# Editing a minibinder against a Bacillaceae methyltransferase

A phenylalanine on a helix, with tyrosine, leucine, histidine and charged side chains around it, is the most distinctive residue of this site on a Bacillaceae methyltransferase. The binder was an 84-residue miniprotein.

Target sequence: MAEKNYDKQLNIETGPERNIKPFLNYYPYEPTPYPVLEQLAKNIELKPSDHVVDYGCGKGRLLFYLNAVFGVNARGIEMDDHLYFLAEKNRLHYLQHRPKSKYQIQFFCMHAEKYIVQPIDNKFYFFNPFSVPIFIKVFNNIMESLEQFDREVDLIFYYPSIEYLSFLENRTIFQLTKEIKIEGEFEHNPNERILIYSYR

Starting binder sequence: MEVFNLAKMSEEELEAFYERMLRYLEERGLDYTEEQVRDVVELFLLYDGDDPEFGVYPFEPFAEFVADVVYPIYRRVLERARAQ

Here is the predicted structure of the unmutated complex.
Amino acid sequence: MAEKNYDKQLNIETGPERNIKPFLNYYPYEPTPYPVLEQLAKNIELKPSDHVVDYGCGKGRLLFYLNAVFGVNARGIEMDDHLYFLAEKNRLHYLQHRPKSKYQIQFFCMHAEKYIVQPIDNKFYFFNPFSVPIFIKVFNNIMESLEQFDREVDLIFYYPSIEYLSFLENRTIFQLTKEIKIEGEFEHNPNERILIYSYR
Amino acid sequence: MEVFNLAKMSEEELEAFYERMLRYLEERGLDYTEEQVRDVVELFLLYDGDDPEFGVYPFEPFAEFVADVVYPIYRRVLERARAQ
């Protein structure tokens, strides 16, 4: 009920999908819950000049929500043709109520590790989308971009993988700068949190 | 901005829509037949479910969706079929 109300407000449809086949090292479609997005929005400062990349974006819920709340620019990466089609259809519907966002939201149908990080991309969102080998490739692409165009970036993890965190802390210069414990969920499941790792 | 109701067009409106869509795609260098455009419209309407308000779009955003989203998917499906 609450999930449908948010979808209606954004003029999108991000409910469950029954026929998505798993792909090796990529995990099934699951959108970030709206209560989690509300707590992210209360605890992070995003500006219209920020450019958010959502790896494994599914139907695009995260990006439409952040654009609606903060006016951010948004890029969604999704390898599944079916989910990508549905995200682009959601974009068509979203823009009917928000035509000024037309050039702010883009989706790309590709494997995450093939996305070429743009010089202006500075916020990278992960909801446990794939295995750590793929995450490392994605991370290396982010580092290549930073080597060419040095800038401050944040990596944002909802429901963080222990393997991701071990890599970040032991093999990278990124530092944990924020923890957002999801109210009502963290007490029963320590994975119900958002971690932000930053490069400054 | 010109709009079309994909679910409620008369036969004359459909002909004008498909003719305009084919011209748009040709100008973009995309080689669609009328049958392929019809298949895209039918697939699009299938995903709208039972919502009677879905199906009204400005022409250019819908045409961009066909060119930028559907055409690349269609090409990938054909390439996979030929590789088998």

All structures and outcomes here came from computed predictions, and no affinity was measured. Each trial was built on the best design so far, called the baseline, and compared with it.

## Trial 1: F54R

The first edit replaced Phe54, in a binder loop, with arginine. The starting design could not be placed reliably on the target, so the phenylalanine had no assignable contacts.

The variant outperformed the start in silico by a wide margin and became the baseline. Arg54 lay against the target's His93. Arginine can stack on a ring while offering hydrogen bonds and tolerating water, which may have suited this spot better than a purely nonpolar side chain.

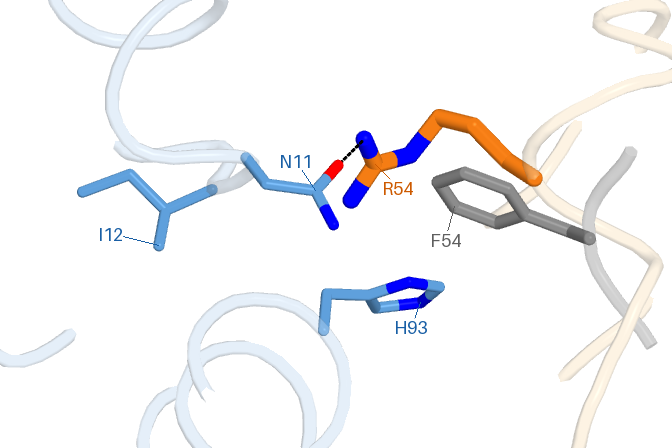
F54R near the target's Asn11, Ile12 and His93, with the old side chain in gray, the new one in orange and target residues in blue. Here and below, any dashes link polar atoms that lie close in one sampled model; the discussion ignores those that don't recur across predictions.

## Trial 2: L43H + I73V

Leu43, on the binder's second helix, had rested against the target's Lys21, Phe23 and Phe85, and became histidine. Ile73, on the third helix, had touched the target's Asp81, Tyr84 and Phe85, and became valine.

Together the edits were predicted to weaken binding greatly, and neither was kept. The binder no longer had a dependable placement. A more polar residue and a shorter one probably loosened the hydrophobic cover over Phe85, though their effects could not be separated.

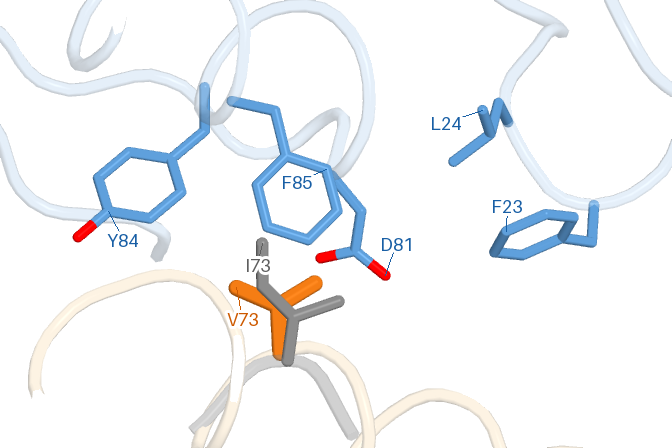
I73V with the target's Phe23, Leu24, Asp81, Tyr84 and Phe85.

## Trial 3: R54H + V56H

Histidine replaced both the binder's Arg54, which had leaned on the target's His93, and Val56, a second-strand residue that had grazed the target's Gln96.

This variant underperformed badly in silico, leaving the baseline unchanged. No convincing complex formed. Losing the arginine was a plausible cause, since histidine is shorter and usually uncharged, but the strand edit may also have contributed.

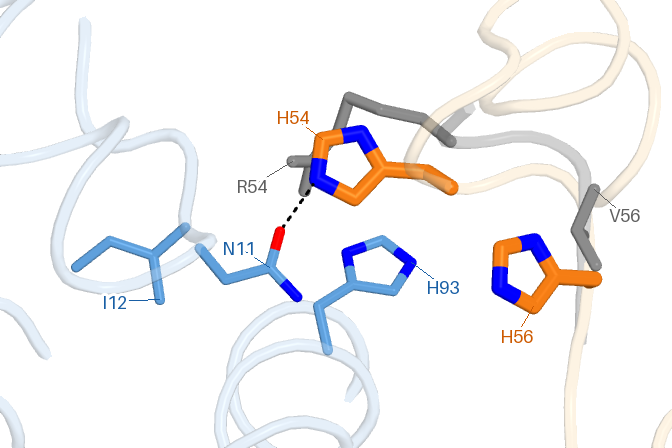
R54H + V56H with the target's Asn11, Ile12 and His93.

## Trial 4: R54F + P61E

Here binder position 54, the partner of the target's His93, returned to phenylalanine. Pro61, on the third helix and just within reach of the target's Leu92, became glutamate.

Predicted binding weakened sharply, and the pair was discarded. As with the starting design, which also had Phe54, the binder's position was uncertain. That fitted a preference for arginine at 54 and revealed little about Glu61.

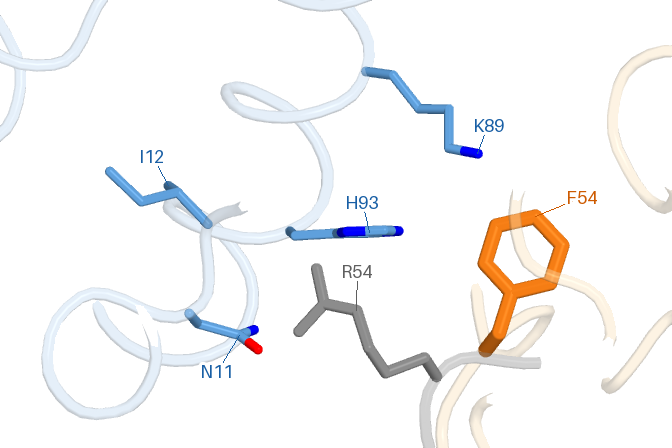
R54F with the target's Asn11, Ile12, Lys89 and His93.

## Trial 5: L43A + E64L

The binder's Leu43, in contact with the target's Lys21, Phe23 and Phe85, was cut back to alanine. Glu64, on the third helix, had formed a salt bridge with the target's Lys102 and became leucine.

The baseline stayed, because the variant greatly underperformed it in silico. The model gave no trustworthy arrangement of the chains. Alanine cannot fill a leucine's space and leucine cannot pair with a charge, so either loss could have been responsible.

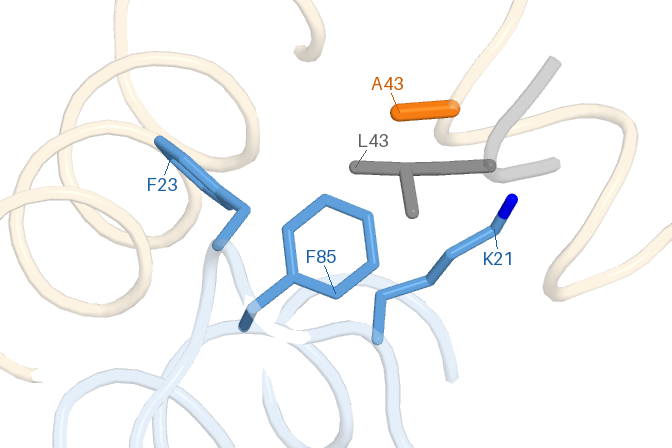
L43A, overlaid on the earlier design's pose, with the target's Lys21, Phe23 and Phe85.

## Trial 6: Y47S + D48S

Neighbors on the binder's second helix both became serine. Tyr47 had hydrogen-bonded to the target's His82 and nestled against Phe85, Leu86 and Lys89, while Asp48 had made a salt bridge with that lysine.

The edits were predicted to weaken binding and were dropped. Both serines hydrogen-bonded to Lys89, Ser47 still touched Phe85, and the binder's Arg54 gained a hydrogen bond to the target's His93. However, position 47 no longer reached His82 or Leu86, and the binder's Leu43 came off Phe85. The new hydrogen bonds apparently did not repay the lost packing and charge pairing.

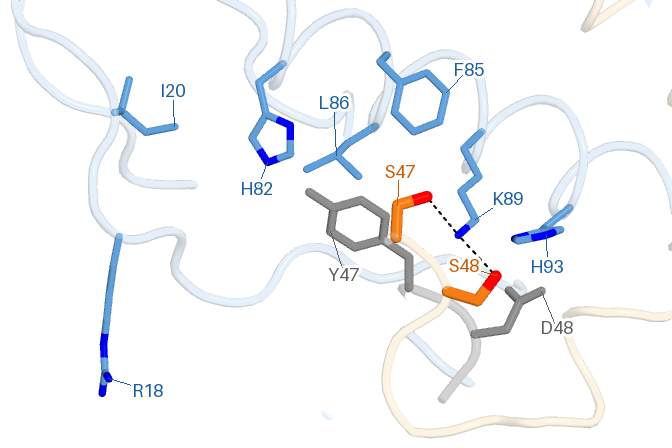
Y47S + D48S with target residues including His82, Phe85, Leu86 and Lys89.

## Trial 7: L46Y + P58D

Tyrosine replaced Leu46, a second-helix residue that had sat against the target's Lys21. Aspartate replaced Pro58, which had brushed the target's Gln96 from the second strand.

This pair outperformed the baseline in silico, and both edits were carried forward. Tyr46 lay against the target's Asn19, while Asp58 made no lasting contact. The tyrosine may have suited that polar stretch of the target, or the aspartate may have helped the binder's own structure. Neither edit was tested alone.

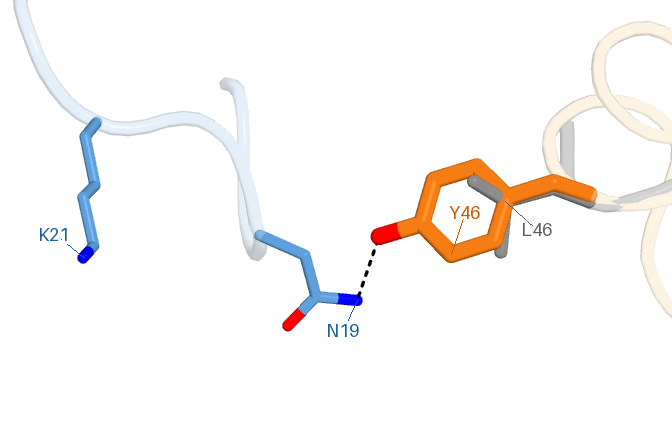
L46Y with the target's Asn19 and Lys21.

## Trial 8: L22K + V56S

Leu22, on the binder's first helix, had no regular contact with the target and became lysine. Val56, whose backbone by now hydrogen-bonded to the target's Gln96, became serine.

A large weakening of binding was predicted, so the baseline stood. Ser56 kept the backbone bond and Lys22 stayed off the target, yet binder Phe44 lost target Phe85, and binder Tyr46 lost target Asn19. An indirect effect seemed likely: lysine may have disturbed the binder's internal packing, and serine favors a strand less than valine does.

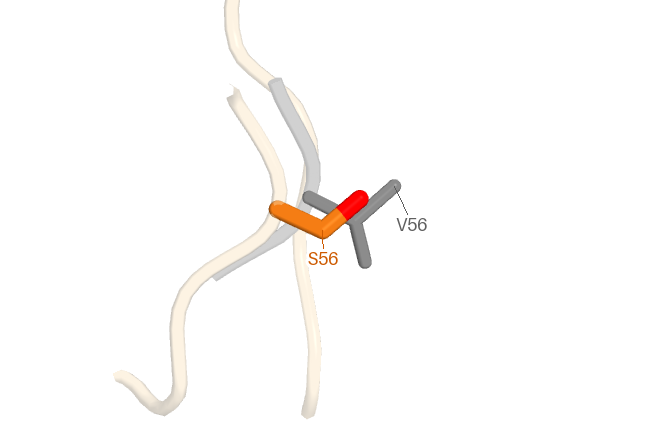
V56S, with no target residue near enough to be drawn.

## Trial 9: Y47F + P61D

The binder's Tyr47, then touching the target's Phe85, Leu86 and Lys89, lost its hydroxyl. Pro61, in marginal contact with the target's Leu92, became aspartate.

In silico the variant underperformed heavily, and it was set aside. Phe47 kept the same partners and added the target's His82, while Asp61 only skimmed the target's Leu92 and Lys102. Binder Tyr46 slipped off target Asn19. These modest shifts did not explain so large a drop.

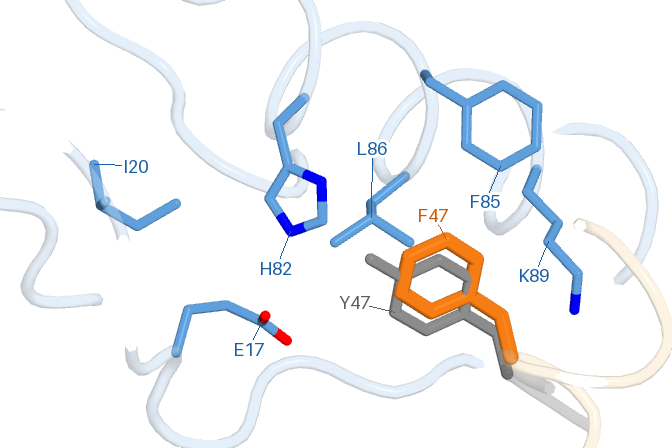
Y47F with target residues including His82, Phe85, Leu86 and Lys89.

## Trial 10: F44W + V69Y

Phe44, on the binder's second helix, had pressed against the target's Phe85, Lys89 and Leu92, and became tryptophan. Val69, on the third helix, had met the target's Tyr84 and Glu88, and became tyrosine.

The combination was predicted to weaken binding severely and was not kept. No reliable binding geometry remained. Both original residues already reached the target helix, so one or both larger rings probably lacked room.

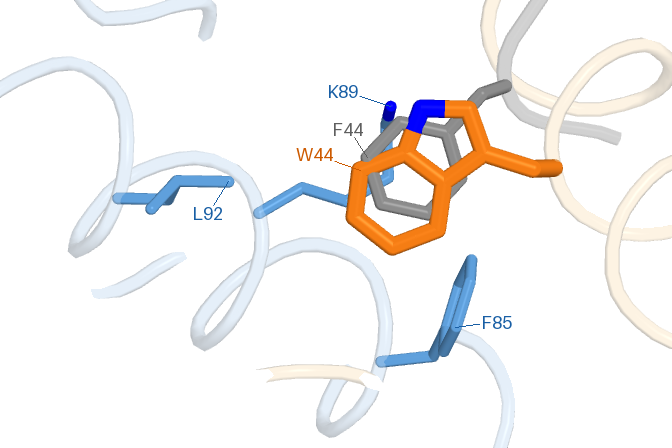
F44W with the target's Phe85, Lys89 and Leu92.

## Trial 11: Y46E + F65H

Glutamate took the place of the binder's Tyr46, which had touched the target's Asn19. Histidine replaced Phe65, a third-helix residue lying across the target's Phe85, Glu88, Lys89 and Leu92.

The baseline far outperformed this variant in silico and was retained. Glu46 found no stable partner, and His65 kept only Glu88 and Leu92. The binder's Phe44 also lost Leu92, and its Ile73 lost Phe85. The smaller, more polar ring may have loosened the whole hydrophobic cluster, although Glu46 could have shared the blame.

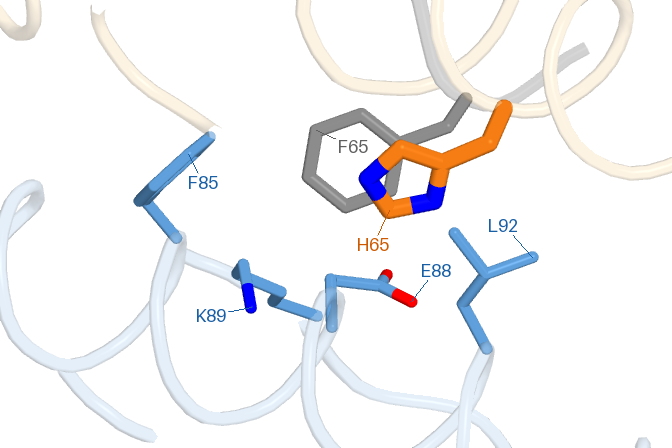
F65H with the target's Phe85, Glu88, Lys89 and Leu92.

## Trial 12: F4I

Phe4, on the binder's first strand, had made no persistent contact with the target and was changed to isoleucine.

This single edit was predicted to weaken binding greatly, and Phe4 stayed. Ile4 did not engage the target either. Elsewhere, binder Tyr57 gained a hydrogen bond to target Lys89, while binder Phe44 and Tyr46 lost target Leu92 and Asn19, respectively. The phenylalanine may have supported the fold that positioned the second helix.

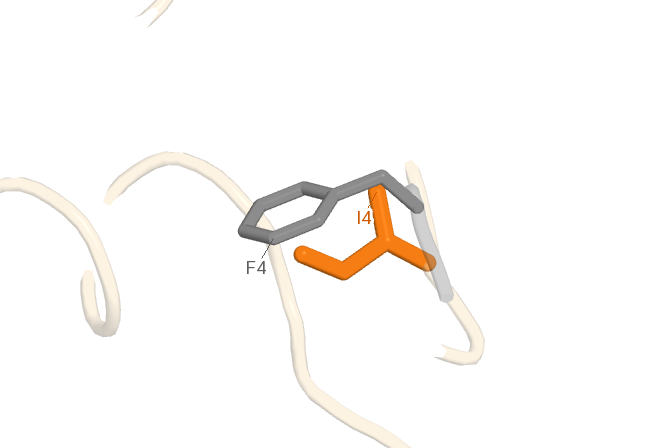
F4I, with no target residue close enough to appear.

## Trial 13: V3E + V70A

Val3, a first-strand residue without a steady target partner, became glutamate. Val70, on the third helix at the fringe of the target's Phe85, became alanine.

Binding was predicted to strengthen, and the variant became the baseline. Neither new residue held a target contact, and binder Tyr46 and Tyr47 lost their packing on target Asn19 and Phe85, respectively. The contacts did not account for the gain, but they suggested that the Asn19 contact was dispensable.

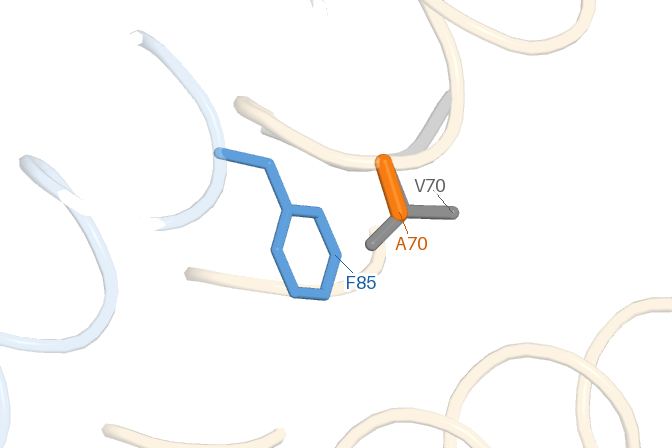
V70A with the target's Phe85.

## Trial 14: L43F

The binder's Leu43, at this stage resting on the target's Phe85, was enlarged to phenylalanine.

The edit underperformed in silico by a large margin, so leucine remained. Phe43 made no consistent target contact. Binder Tyr47 and Arg54 lost their closeness to target Lys89, and binder Ile73 came off target Asp81. The rigid ring probably fitted poorly where leucine had sat. Along with the histidine and alanine variants, this pointed to a need for the shape of leucine as well as its hydrophobicity.

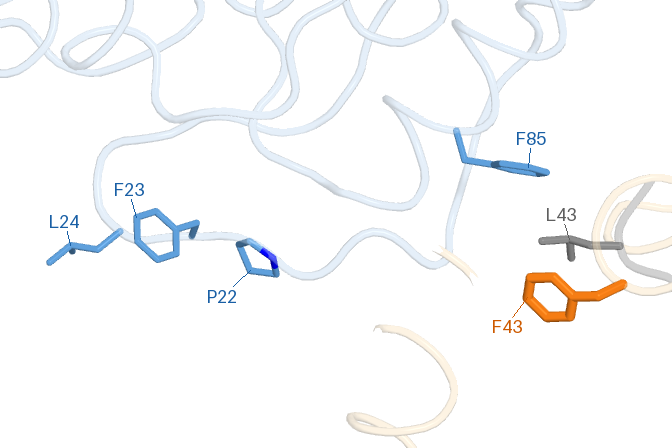
L43F with the target's Pro22, Phe23, Leu24 and Phe85.

## Trial 15: Q36F + G49A

On the binder's second helix, Gln36 became phenylalanine and Gly49 became alanine. Neither had been in sustained contact with the target.

The pair outperformed the baseline in silico and was kept. The new residues also stayed off the target, and binder Tyr47 stopped packing against target Lys89, so the contacts offered no explanation. Alanine favors a helix more than glycine does and may have steadied this one, but its effect was not separated from that of Phe36.

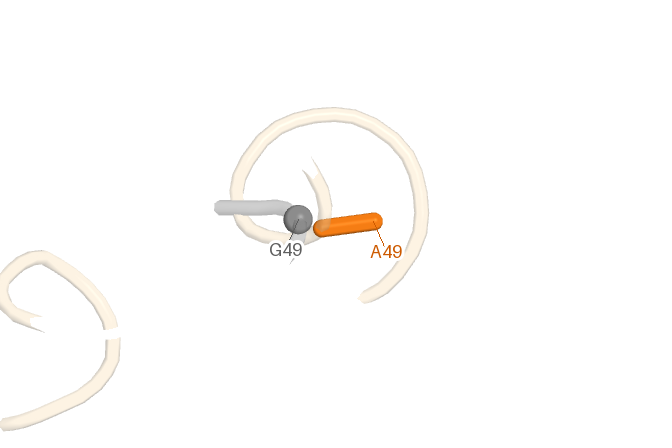
G49A, with no target residue within drawing distance.

## The final design and what this target wants

The design from trial 15 was the best overall and far outperformed the start in silico, with a confidently predicted interface. It carried V3E + Q36F + L46Y + G49A + F54R + P58D + V70A.

Final binder sequence: MEEFNLAKMSEEELEAFYERMLRYLEERGLDYTEEFVRDVVELFLYYDADDPERGVYDFEPFAEFVADVAYPIYRRVLERARAQ

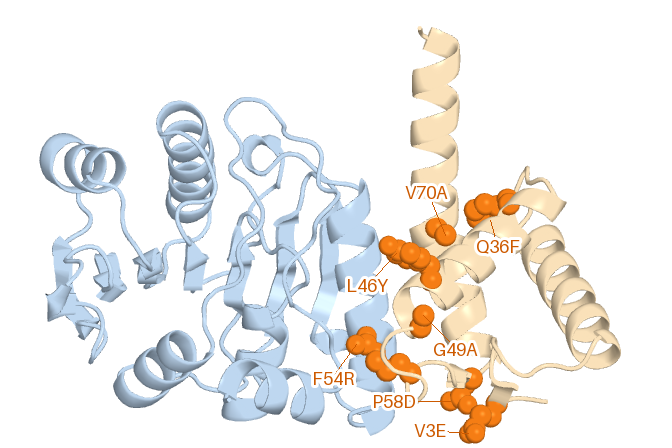
The whole final complex, with the target in pale blue, the binder in pale orange and side chains that differ from the start as orange spheres.

The predictions favored a closely fitted hydrophobic cluster around the target's Phe85, made of the binder's Leu43, Phe44, Phe65 and Ile73, with Val69 alongside on the target's Tyr84 and Glu88. That meant branched aliphatic side chains at 43, 69 and 73 and phenyl rings at 44 and 65, though only position 43 was tested alone.

Around that cluster, they favored polar groups with reach. The clearest case was the binder's Arg54, which hydrogen-bonded to the target's Asn90 and Ile12 backbone and lay against Ile12 and His93, despite the like charge of nearby Lys89. Binder Tyr47 and Tyr57 combined packing with hydrogen bonds to target His82 and His93, respectively, and the backbone of binder Val56 bonded to target Gln96. Salt bridges joined binder Asp48 to target Lys89, and binder Arg76 and Arg80 to target Asp81. Positions 57, 76 and 80 were never edited, so their roles rested on the modelled structure alone.

The predictions disfavored variants that shrank, enlarged or added polarity to the cluster, replaced Arg54, or put serines at 47 and 48. Acidic residues at binder position 61 appeared only in losing pairs. Residues away from the interface mattered in both directions, so the predictions also favored preserving likely supports of the binder's fold, such as Phe4, even where they made no steady contact with the target.